Engineer: An arginine on a strand of the target, the mitochondrial 10 kDa heat shock protein, faces our nanobody.

Target: MATKLKSAKSIVPLLDRILVQRIKADTKTASGIFLPEKSVEKLSEGRVISVGKGGYNKEGKLAQPSVAVGDRVLLPAYGGSNIKVGEEEYSLYRDHELLAIIKE

Starting nanobody: QVQLVESGGGLVQAGGSLRLSCAASGFTISDSNVWWYRQAPGKEREWVAAIFSDEDETWYADSVKGRFTISRDNAKNTVYLQMNSLKPEDTAVYYCNVDYKDGSGGLRTYWGQGTQVTVSA

What surrounds it?

Analyst: That is the target's R47, with hydrophobic I23, I49 and V69 and charged K24 and E88 in the same site. Numbering is sequential along each chain, including the nanobody. Every structure and binding effect here is computed, not measured.

Engineer: What does the binder mutation L107D do in CDR3?

Analyst: Predicted binding is weaker. Leucine packs on the target's Q21 and I23 and makes a backbone hydrogen bond with K24. Aspartate keeps only the I23 contact, and a short, charged group probably suits that surface poorly.

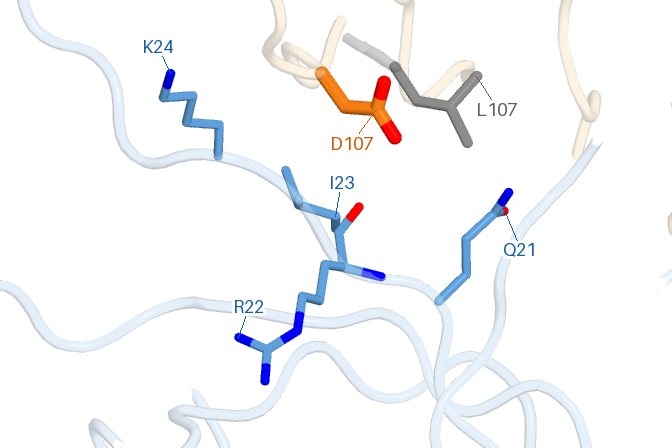
L107D near target Q21, I23 and K24, with the old side chain gray, the new one orange and target residues blue. Each close-up shows one of several predicted models, with close polar atoms joined by dashes; the text goes by what most predictions agree on, which may be fewer bonds.

Engineer: And D102S, in the same loop?

Analyst: It scores below the starting design. Neutral serine gives up the salt bridge to target K24 and only grazes target D26. The binder's K101 also loses its bridge to target E88.

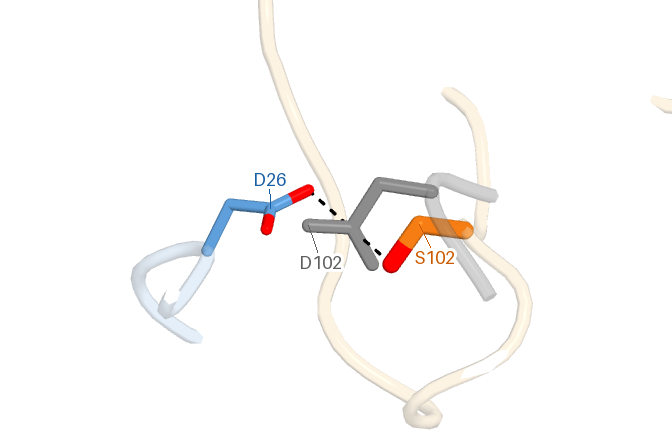
D102S near target D26, with the old binder overlaid on the new pose.

Engineer: What about W35L in CDR1 with E55D in CDR2?

Analyst: This mutant is expected to be a weaker binder. Tryptophan spans the target's R47, I49, V69 and G70, while leucine misses I49 and V69. That lost cover may outweigh the new salt bridge from D55 to target K9.

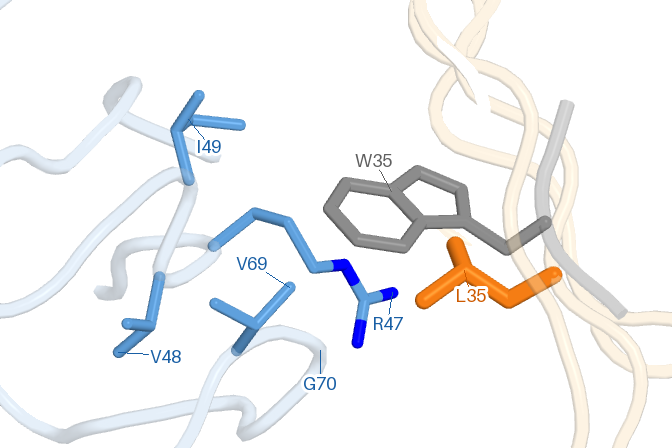
W35L beside target R47, I49, V69 and G70.

Engineer: How do D99E and T109S fare in CDR3?

Analyst: Predicted binding is stronger, so this becomes the current lead. The longer glutamate keeps the salt bridge to target R47 and now packs against it, while serine preserves threonine's hydrogen bond to that arginine. Extra reach may help, but the two mutations share the result.

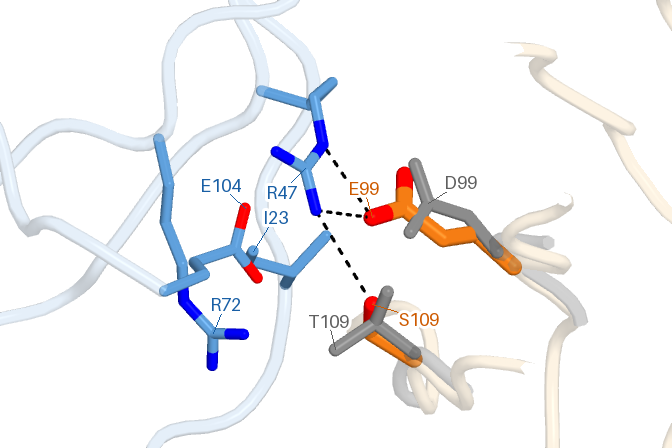
D99E and T109S around target I23 and R47.

Engineer: Suppose we add D54V in CDR2 and G106D in CDR3?

Analyst: The pair scores above the current lead and is carried forward. Valine replaces a negative charge near target E88 with packing. D106 forms a salt bridge to target K24, which glycine only brushed, although the binder's D102 loses its own. Either mutation could be responsible.

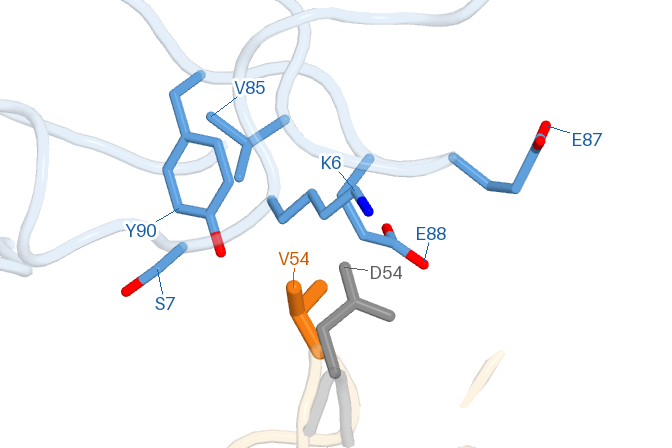
D54V near target V85, E88 and Y90.

Engineer: What happens with F52V in CDR2 plus L107R?

Analyst: Predicted binding is about the same, so neither is kept. Valine loses phenylalanine's packing on target I49. Arginine retains leucine's contacts, presumably through its long hydrocarbon stem, and adds a salt bridge to target E88. The effects may cancel.

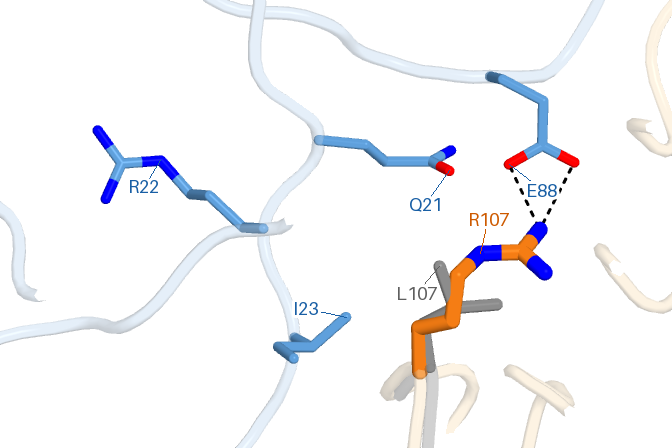
L107R beside target Q21, I23 and E88.

Engineer: And E99D together with L107W?

Analyst: That mutant scores far below the current lead. Aspartate still bridges to target R47 but no longer packs on it. Tryptophan keeps leucine's contacts and hydrogen-bonds to target E88, so contacts alone hardly explain so large a drop.

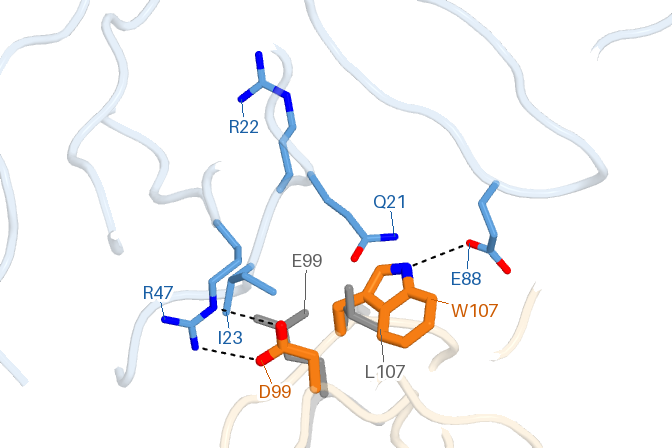
E99D and L107W near target I23, R47 and E88.

Engineer: What does E57Y do in CDR2?

Analyst: Predicted binding is much weaker. Glutamate hydrogen-bonds to the target's S7 and the backbone of A8 and K9. Tyrosine still packs there but loses those bonds, suggesting that this stretch favors a carboxylate over a ring.

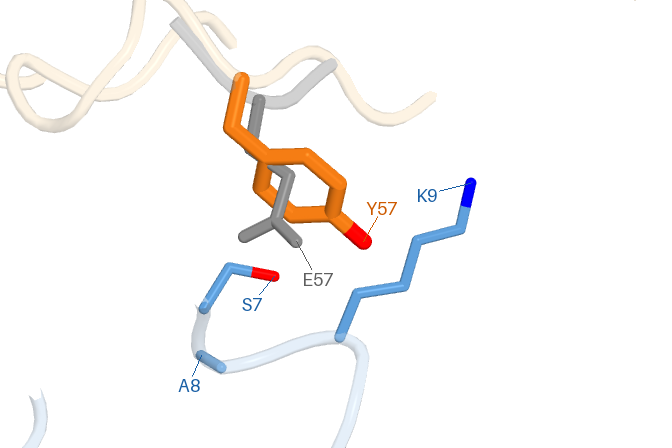
E57Y against target S7, A8 and K9.

Engineer: How about L107M with S109R?

Analyst: It is far less likely to bind, by the model. The leucine packed on target I23 and the serine bonded to target R47, but the mutant has no reliable placement, so its contacts are unknown. An arginine near R47 might be repelled.

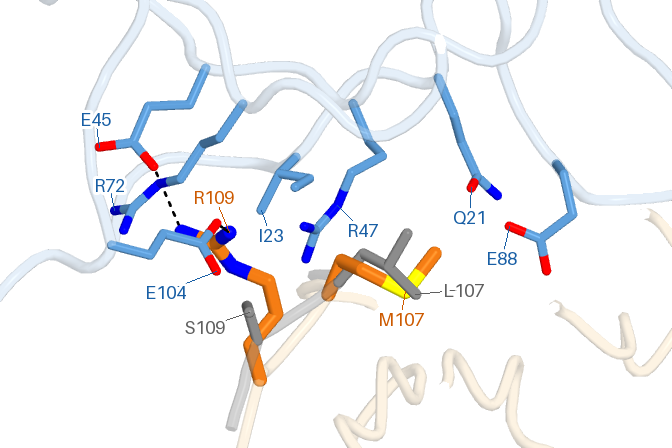
L107M and S109R near target I23, R47 and R72.

Engineer: And N97Q with E99T in CDR3?

Analyst: Expect a much weaker binder. Position 97 only skims target R47 either way. Threonine offers that arginine a hydrogen bond in place of glutamate's salt bridge and packing, and the loop's bridges to target K24 and E88 vanish. Losing the acid is the likelier cause.

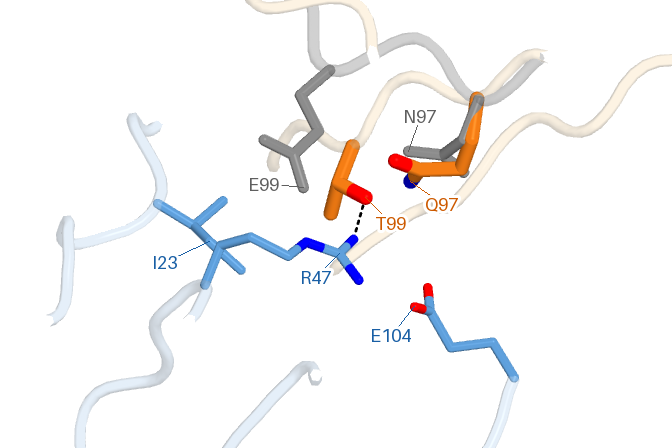
N97Q and E99T near target R47, with the old binder overlaid on the new pose.

Engineer: What about L107W alone?

Analyst: It scores below the current lead. Tryptophan retains the contacts with target Q21, I23 and K24 and also packs on E88, so the cause is unclear, though bulk may matter. The steeper fall when paired with E99D suggests that shortening residue 99 also costs something.

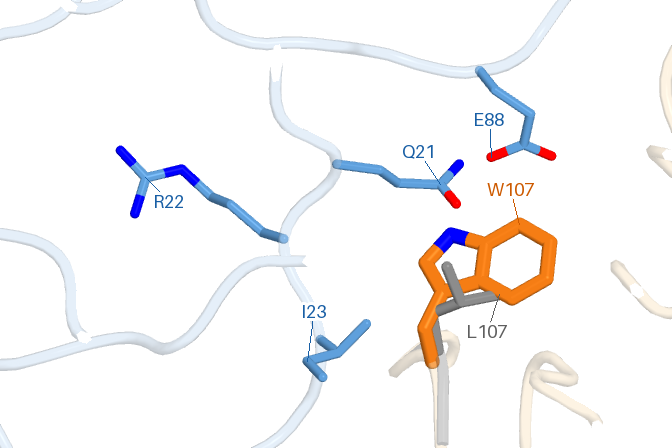
L107W beside target Q21, I23 and E88.

Engineer: What comes of F52Y with L107D?

Analyst: Predicted binding is far weaker. The old residues packed on target I49 and I23, whereas the model cannot settle on a pose for this mutant. L107D was already unfavorable alone, and the tyrosine's share is unknown.

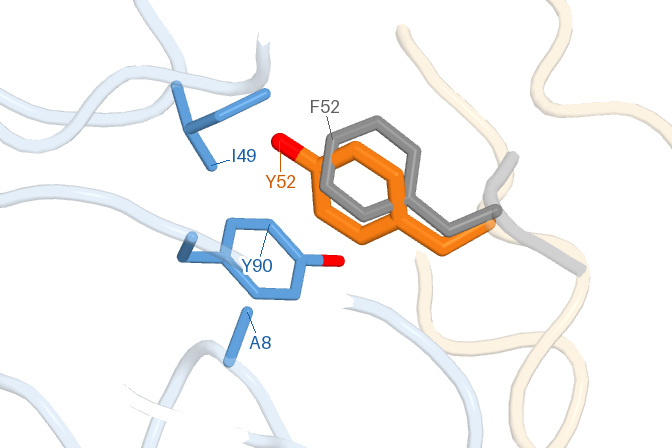
F52Y near target A8, I49 and Y90, with the mutant overlaid on the earlier design's pose.

Engineer: And W35Y?

Analyst: By the model, it is much less likely to bind, and no dependable pose emerges. Tryptophan's broad face covers target R47, I49, V69 and G70. Tyrosine, like leucine, is probably too small to replace it.

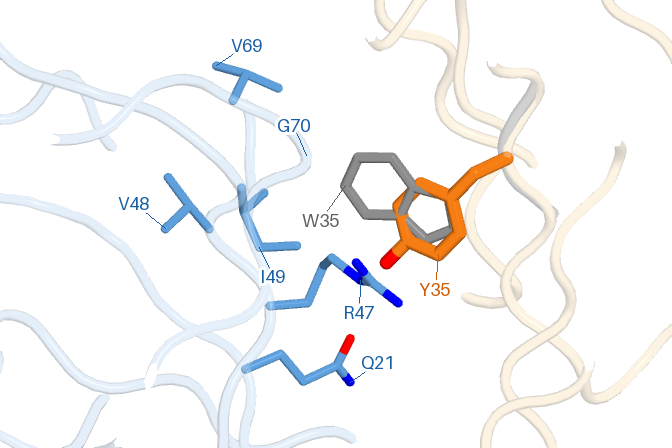
W35Y near target R47, I49, V69 and G70.

Engineer: How does E57D combine with L107R?

Analyst: The mutant scores level with the current lead, which stays. The shorter aspartate keeps only the hydrogen bond to target S7. Arginine again preserves leucine's contacts and bridges to target E88, possibly compensating.

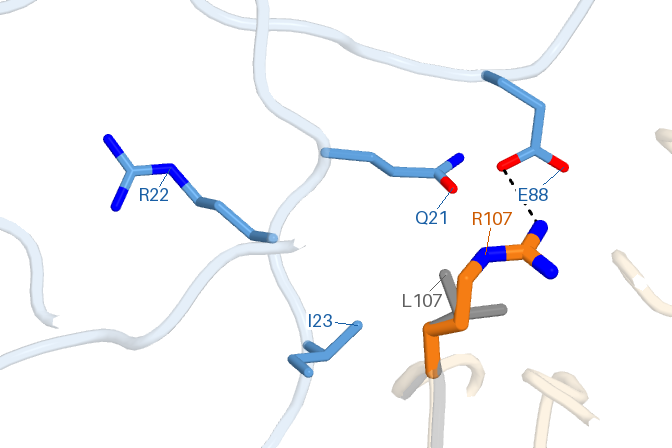
L107R near target Q21, I23 and E88.

Engineer: What about F52L?

Analyst: It is expected to be a stronger binder and becomes the current lead. Phenylalanine packed on target I49, while leucine only brushes A8, I49 and Y90, so local contacts don't explain the gain. The binder's D102 does regain its salt bridge to target K24.

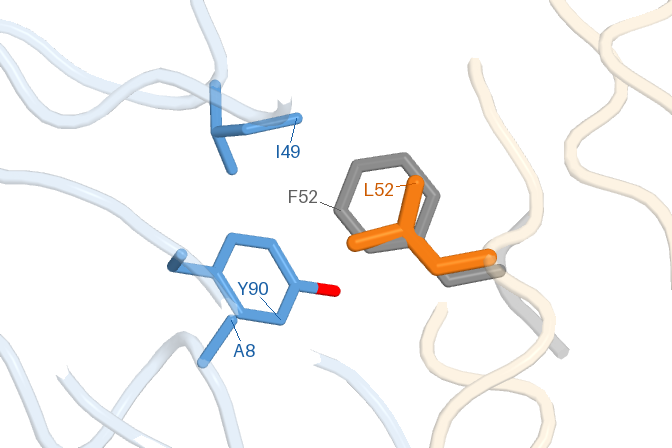
F52L among target A8, I49 and Y90.

Engineer: And S53K in CDR2 with S109R?

Analyst: Predicted binding is weaker. Lysine bridges to target E88, which serine hardly reached, and arginine bridges to target E45 and E104. However, residue 109 loses its hydrogen bond to target R47 and brings a positive charge near target R72, which may outweigh those gains.

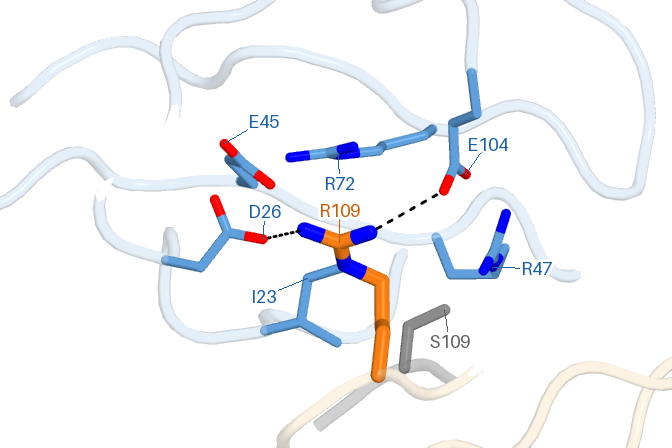
S109R near target E45, R47, R72 and E104.

Engineer: What do N33S in CDR1 and D106N do?

Analyst: Together they score below the current lead. Serine loses asparagine's hydrogen bond to target Q21. N106 still packs on target K24 but has no charge for a salt bridge, and the binder's D102 loses its bridge too. Either mutation could account for it.

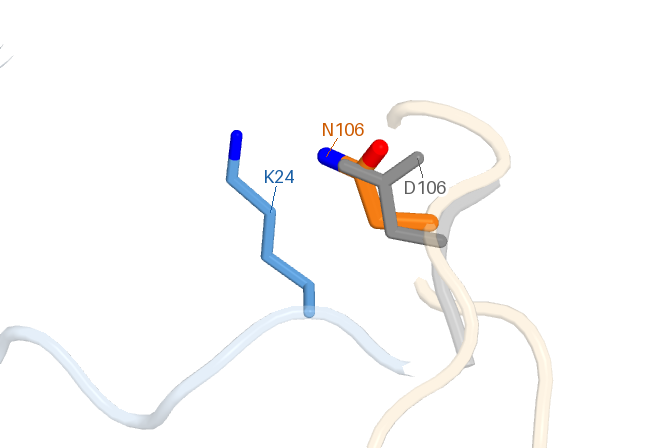
D106N beside target K24.

Engineer: Which design is best overall?

Analyst: The one carrying F52L, D54V, E99 from D99E, G106D and T109S. It scores far above the start, with a confidently predicted interface.

Final nanobody: QVQLVESGGGLVQAGGSLRLSCAASGFTISDSNVWWYRQAPGKEREWVAAILSVEDETWYADSVKGRFTISRDNAKNTVYLQMNSLKPEDTAVYYCNVEYKDGSGDLRSYWGQGTQVTVSA

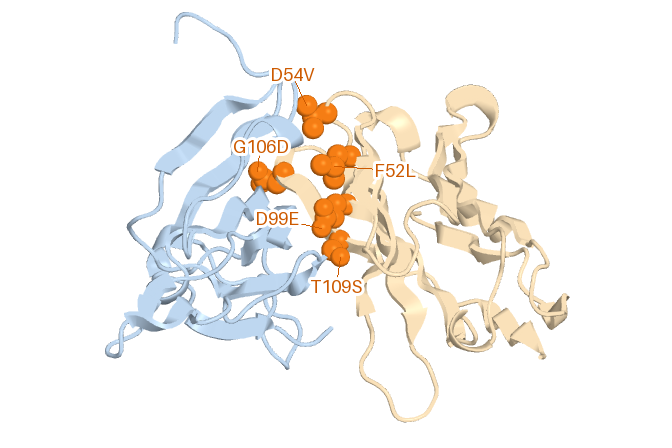
The final complex, with the target pale blue, the binder pale orange and side chains that differ from the start as orange spheres.

Engineer: So what does this target want?

Analyst: The predictions favor a broad tryptophan at binder position 35, covering target R47, I49, V69 and G70. They also favor acids facing the target's positive charges: E99 for R47, supported by a small hydroxyl residue at 109, and D102 and D106 for K24.

Elsewhere on the binder, E57 supplies hydrogen bonds around target S7 and A8, and leucine at 107 packs on target Q21 and I23, with arginine tolerated in the pairs tried. Leucine is preferred to phenylalanine at 52, and the best design has an uncharged valine at 54.

The predictions argue against shrinking binder residue 35, removing those acids, or placing tyrosine at 57, aspartate or tryptophan at 107, or probably arginine at 109. Several of these judgments rest on paired mutations, and an added salt bridge does not by itself ensure stronger predicted binding.